Substitutions in a minibinder against a plasmid stabilization system protein

The target is a plasmid stabilization system protein from Hyphomicrobiales.

Target sequence: MREIKESESFGAAVTALGGYRAIDKAMEAIVEGLYRNPFGFDSHQNDWCSFRYARTKRIDSIPPLIVIFTIEENGDVVLQHVEEDDNPYIE

Starting binder: SERLIEEAIEEMREVLREELRDPRFRRKFPDVTEEEVEELLERLRERIEARREHAGSIARAVIDMVRAWRRAGGPAGGLPSMYWIAKFVVKQLQ

Computed backbone of the complex, before any changes:
Amino acid sequence: MREIKESESFGAAVTALGGYRAIDKAMEAIVEGLYRNPFGFDSHQNDWCSFRYARTKRIDSIPPLIVIFTIEENGDVVLQHVEEDDNPYIE
Amino acid sequence: SERLIEEAIEEMREVLREELRDPRFRRKFPDVTEEEVEELLERLRERIEARREHAGSIARAVIDMVRAWRRAGGPAGGLPSMYWIAKFVVKQLQ
């Protein structure tokens, strides 16, 4: 079973958004997808750099977010960053 | 390939300076300054140069990434801020 881990930079980004409670509901749907198939998310990849994007919809007062993650060779997911998603048309 | 590295750094500098002027970026990254941007660019240059014979192809990939990011609209197109991407790139080039 793959694990989902958090980097230090993800923790700092969560703090900037107002803490973990600000992202719990928004992360719920993403986390299910990350357990099922993290490779199904859009990516930026080249020979020396790879990361993937997961986006949330607005949930209650939580704005849409973009979550950046990487996948380790063992299949574990590392959450690397989160910020507000500035695209007003993402559902 | 010194020329290509300079081009990559200049294209990145331009985007990062645009982000520093953008209120949406300022809200997300309130503590980032021009000084920190210049320090990040110097680290990026150093990491690319350390790759010796691969430095040119890495510089080209950075240029292509910045241009693709701009073409997609950056954060307005649903992408993360270039500031975060640049920090991640520096980390990956360790």
């Amino acid at each position: 079973m793959r694990e989902i881990k958090e980097s230090e930079s993800f923790g700092a980004a969560v703090t900037a958004l107002g803490g973990y409670r600000a992202i719990d509901k928004a992360m719920e749907a993403i986390v299910e997808g990350l357990y099922r198939n993290p490779f199904g998310f859009d990516s930026h990849q080249n020979d020396w750099c790879s990361f993937r994007y997961a986006r949330t919809k607005r949930i209650d007062s939580i704005p849409p977010l973009i979550v950046i993650f990487t996948i380790e060779e063992n299949g574990d997911v590392v959450l690397q960053h989160v910020e507000e998603d500035d695209n007003p048309y993402i559902e | 390939s010194e020329r290509l590295i300079e081009e990559a750094i200049e294209e990145m500098r331009e985007v990062l300076r645009e982000e520093l002027r953008d209120p949406r970026f300022r809200r997300k990254f309130p503590d980032v300054t021009e000084e920190e941007v210049e320090e990040l660019l110097e680290r990026l240059r150093e990491r690319i140069e350390a790759r010796r014979e691969h430095a040119g192809s890495i510089a080209r990939a950075v240029i292509d990434m910045v241009r693709a990011w701009r073409r997609a609209g950056g954060p307005a197109g649903g992408l993360p801020s270039m500031y975060w991407i640049a920090k991640f790139v520096v980390k990956q080039l360790q």

All structures and binding outcomes here come from computed predictions, not measurements.

The first mutant, R24K/F29L/L79A/S81Q, ranks far lower than the starting binder, its parent. In the parent, R24 hydrogen-bonds to the backbone of target D86, while three loop residues meet target strands: F29 touches H81, L79 touches Y53, and S81 hydrogen-bonds to E83. The mutant cannot be placed reliably on the target, and no single substitution can be blamed.

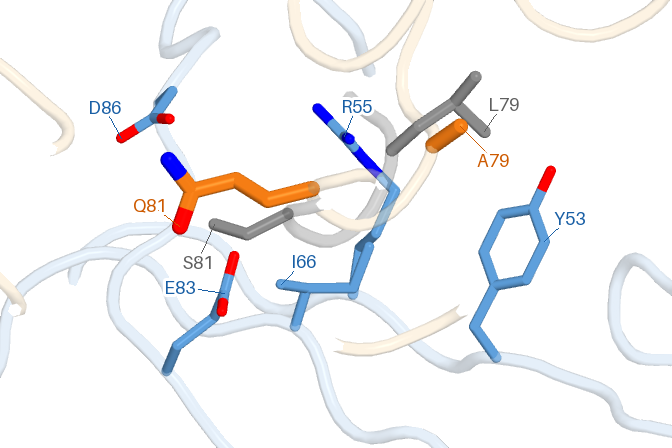
L79A and S81Q near target Y53, E83 and D86, with old side chains gray, new ones orange and target residues blue. Dashes in these pictures mark polar contacts in a single prediction; the text counts only contacts that most of the models share.

With R24Q/A61K, computed binding goes down. Q24 still touches target D86 but loses the hydrogen bond. On helix 4, K61 gains a salt bridge to target D47, yet binder I58 and L93 lose contact with target W48. The new charge pair apparently does not cover these losses.

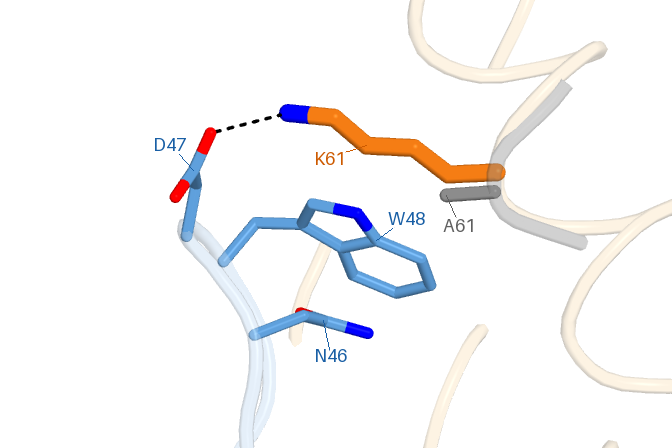
A61K beside target N46, D47 and W48.

K28E/A76K is predicted to be severely damaging, and yields no dependable model of the complex. The parent's loop residue A76 only grazes the target, but K28, on helix 2, forms salt bridges with target E83 and D86. Reversing its charge beside these acids is the likelier cause.

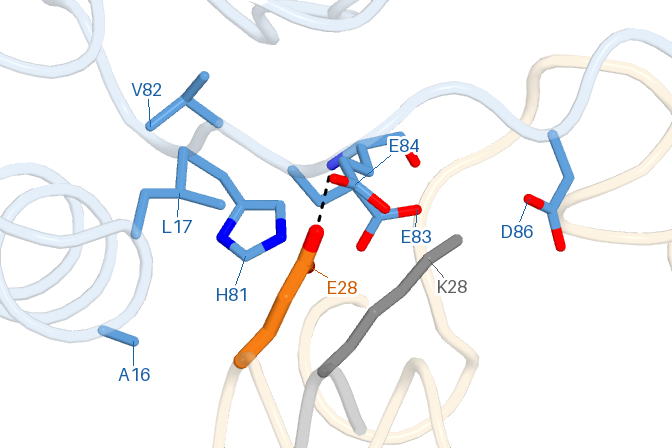
K28E near target E83, E84 and D86.

R24S/I58L/G78T/P80Y ranks lower. S24 hydrogen-bonds to target D86, and L58 stays against target W48. In the binder's loop, T78 bonds through its backbone to target N87 where glycine bonded to R55, and Y80 adds target H44 and F51 to the proline's contact with I68. Binder A61 and M65 lose their contacts, so the bulkier loop may shift helix 4.

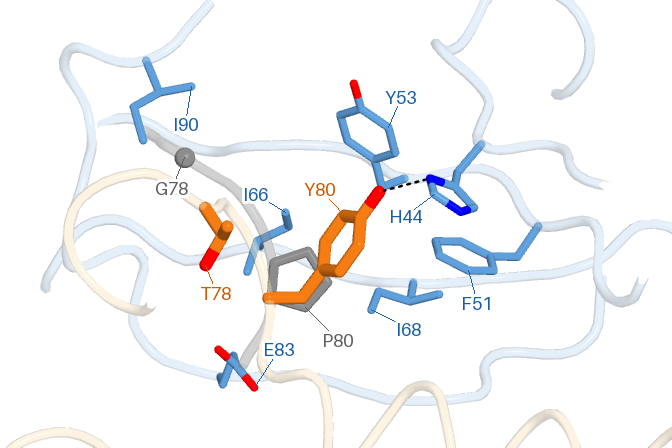
P80Y and G78T with target H44, F51, Y53 and I68.

Computed binding falls steeply for S81H/L93Y, whose position on the target is uncertain. It replaces the serine bonded to target E83 and the helix 5 leucine resting on target W48. Either ring could be too bulky for its site.

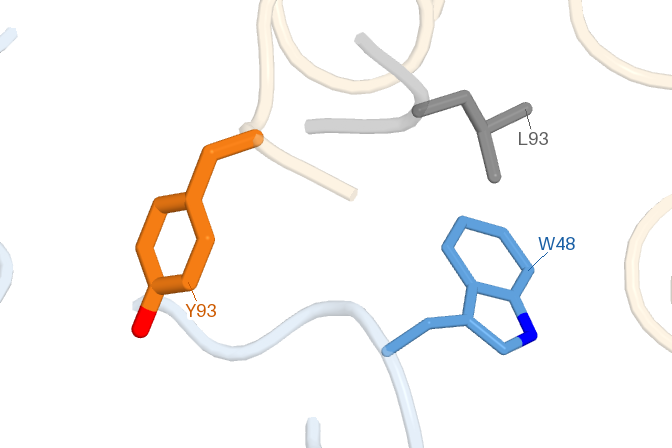
L93Y beside target W48, with the mutant laid onto the parent's pose.

L79K/W84Y ranks higher and becomes the parent. K79 gives up the leucine's contact with target Y53 and lies loosely near target E83 and D85, where a positive charge may help. On helix 5, Y84 keeps target I68 and H81, loses F51 and hydrogen-bonds to the backbone of Q80. Binder G74 and G78 also gain backbone hydrogen bonds to target N87 and D85, so the benefit could lie partly in the loop.

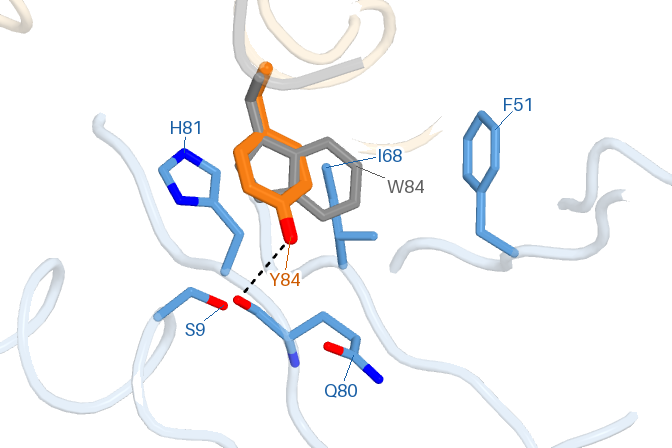
W84Y among target F51, I68, Q80 and H81.

G74M/P75G/F88L/V89A is predicted to be damaging. M74 loses the bond to target N87, and G75 hardly reaches target Y89, which the proline rested against. On helix 5, A89 still meets target W48, but L88 keeps only F51 and Q80 of the phenylalanine's target partners, dropping C49 and T70. Smaller side chains probably cover this surface less well.

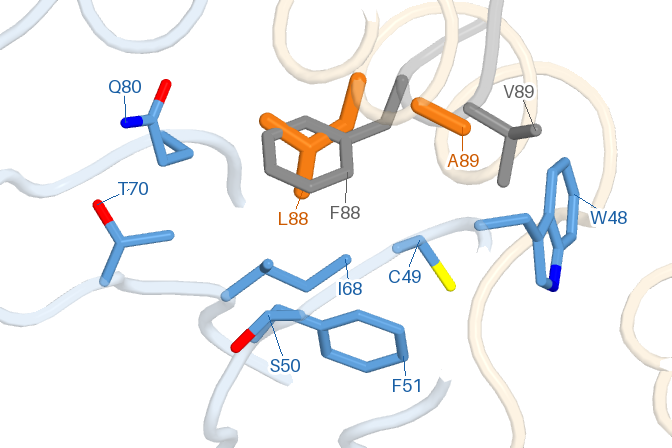
F88L and V89A facing target W48, C49, F51, T70 and Q80.

I58W/K79E sends computed binding sharply down. W58 touches target W48 as the isoleucine did, while E79 no longer approaches target E83 and D85, and the neighboring loop loses its contacts with target N87 and Y89. Charge repulsion is plausible, though the large tryptophan may also contribute.

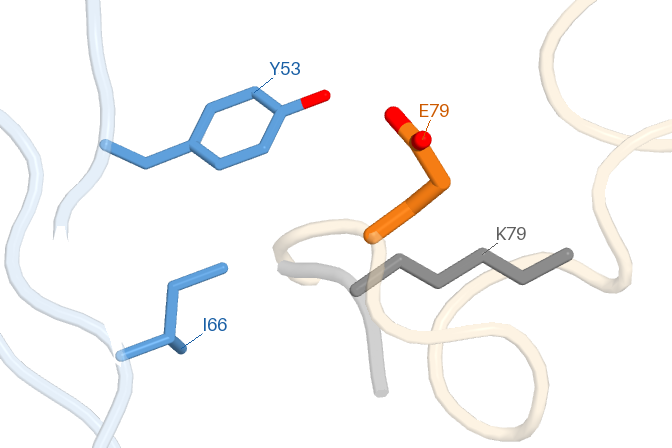
K79E near target Y53 and I66.

G74H/A76H/G77Y/P80M ranks far lower. H76 and Y77, replacing residues that only skimmed the target, make backbone hydrogen bonds to target Y53. However, H74 loses target N87, M80 trades target Y53 for E83, and binder G78 loses its bond to target R55. The loop may depend on glycine and proline for its shape.

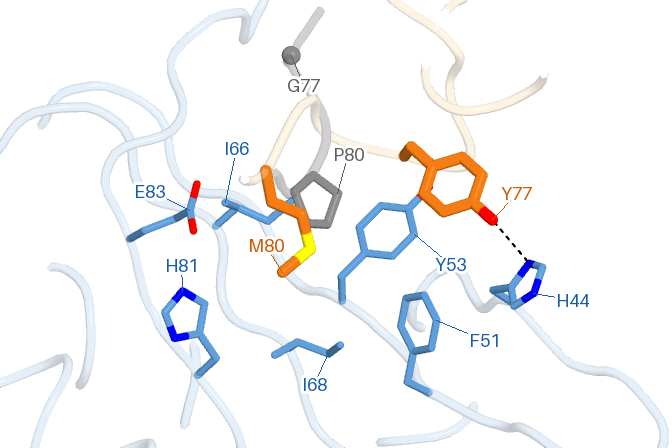
P80M and G77Y with target Y53, I66, I68 and E83.

A61E/F88W is predicted to be tolerated, ranking about level with the parent, which is kept. E61 adds a hydrogen bond to the alanine's contact with target W48. W88 retains target F51, T70 and Q80, loses C49 and hydrogen-bonds to the backbone of S50. The binder's loop also exchanges contacts, and gains and losses seem to cancel.

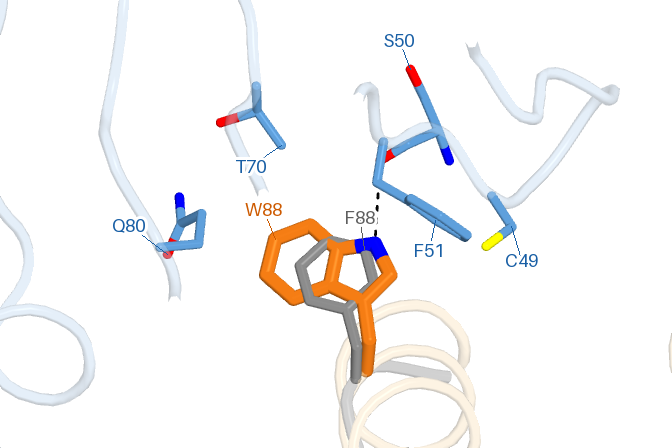
F88W among target C49, S50, F51, T70 and Q80.

For F29Y/P80M, computed binding drops a long way. Y29 exchanges contact with target H81 for a hydrogen bond to E83, and M80 adds target H81 and E83 to the proline's partners. Meanwhile the binder's loop loses its links to target D85, N87 and Y89. Every mutant so far that replaces P80 ranks lower, suggesting that its rigid ring matters more than extra reach.

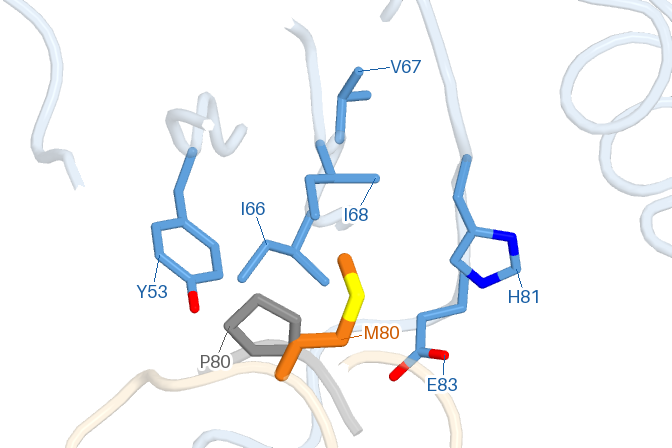
P80M near target Y53, I66, I68, H81 and E83.

E6R/P75S/A76S/V89F is predicted to be advantageous and is carried forward. R6, on helix 1, has no lasting target contact, and S76 stays peripheral. S75 hydrogen-bonds to target D86 where the proline lay against target Y89, and F89 extends the valine's contact with target W48 to C49. Binder H54 now meets W48 as A61 and V62 leave it, and binder K79 bonds to target Y53. The added hydrogen bonds and broader hydrophobic cover could both help.

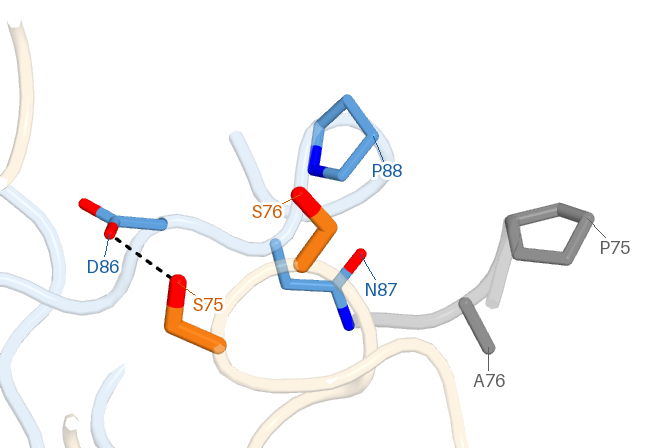
P75S and A76S beside target D86, N87 and P88, with the old binder laid onto the new pose.

F88W/F89L ranks far below this new parent. W88 again trades target C49 for a bond to the S50 backbone, and L89 touches target W48 and C49 just as the phenylalanine did. Binder H54 loses target W48, F29 loses target E83, and Y84 loses its bond to target Q80. Since W88 was tolerated earlier, suspicion falls on L89 or the combination.

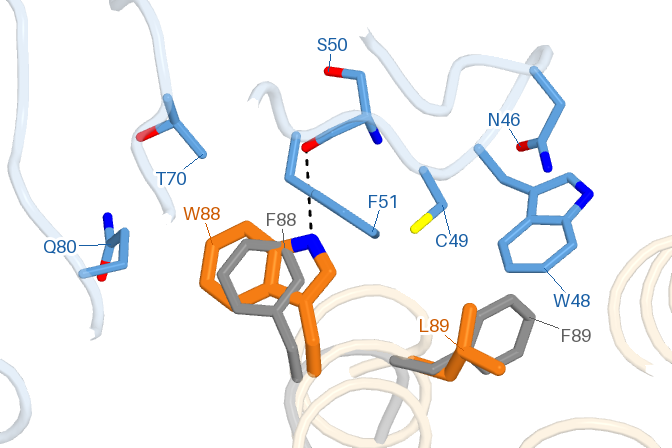
F88W and F89L with target W48, C49, S50 and F51.

With Y84W/F88W, computed binding goes up, and this mutant becomes the parent. The restored W84 gives up the bond to target Q80 but regains target F51, which binder P80 now touches too. W88 makes the same S50 backbone bond as before. Its differing outcomes suggest that it depends on its neighbors, here W84 and F89. The return of W84 also hints that K79 drove the earlier gain from L79K/W84Y.

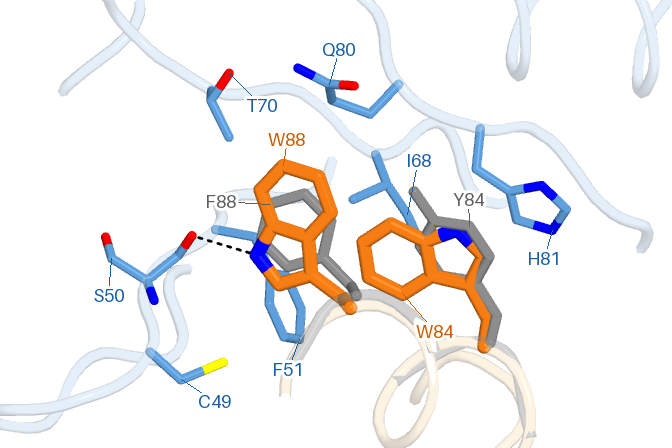
F88W and Y84W against target S50, F51, I68, T70 and H81.

I58E/S81Q is predicted to be highly damaging, leaving no trustworthy pose. It puts a charge where isoleucine met target W48 and lengthens the side chain bonded to target E83. All mutants replacing S81 have fared this way, although each carries other substitutions.

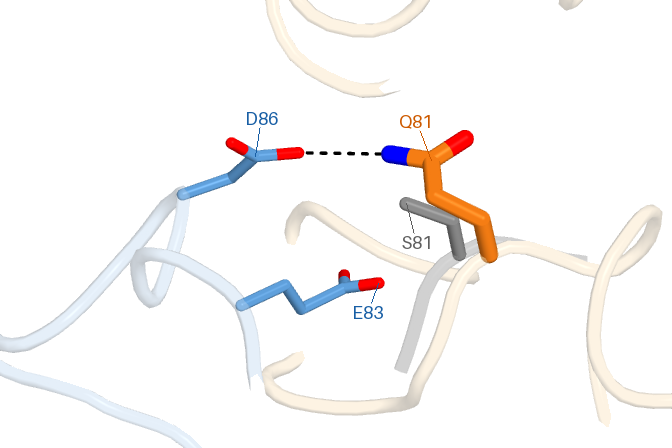
S81Q near target E83 and D86.

R27M/H54I/A61M/F89L also ranks far lower, with no reliable placement. It removes the salt bridge from helix 2 to target E84 and changes three binder residues around target W48, including the rings of H54 and F89. Both F89L mutants drop steeply, but neither isolates that substitution.

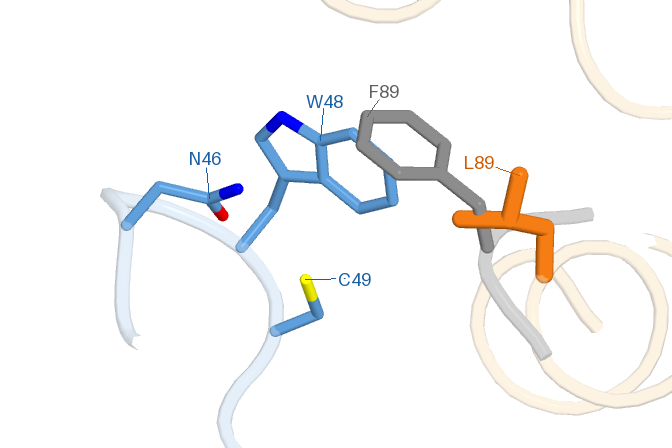
F89L beside target N46, W48 and C49.

The best design is therefore the Y84W/F88W mutant, which ranks far above the start and has a confidently predicted interface. Relative to the starting binder, it carries E6R/P75S/A76S/L79K/F88W/V89F.

Final binder: SERLIREAIEEMREVLREELRDPRFRRKFPDVTEEEVEELLERLRERIEARREHAGSIARAVIDMVRAWRRAGGSSGGKPSMYWIAKWFVKQLQ

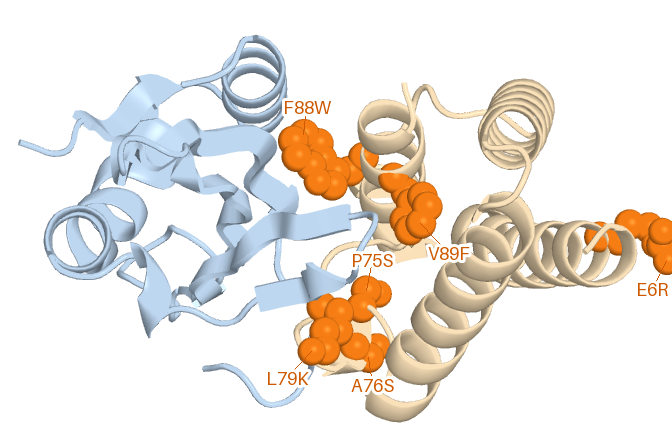
The final complex, with the target pale blue, the binder pale orange and side chains that differ from the start as orange spheres.

The predictions favor large aromatic side chains on helix 5, backed by binder I85: W84 over target F51, I68 and H81, W88 over target F51, T70 and Q80, and F89 against target W48 and C49. Binder H54, I58 and L93 complete the cover of W48, and binder F29 rests on target H81.

For the target's acidic E83, E84 and D86, the predictions favor positive residues at binder positions 24, 27 and 28, and small hydrogen-bonding serines at 75 and 81. The binder's loop does best with lysine at 79, bonded to target Y53, and proline at 80.

They disfavor acids at binder positions 28, 58 and 79, bulk at 74, 77, 78, 80 and 81, and leucine at 88 or 89. Because substitutions always came in groups, each of these preferences is an inference.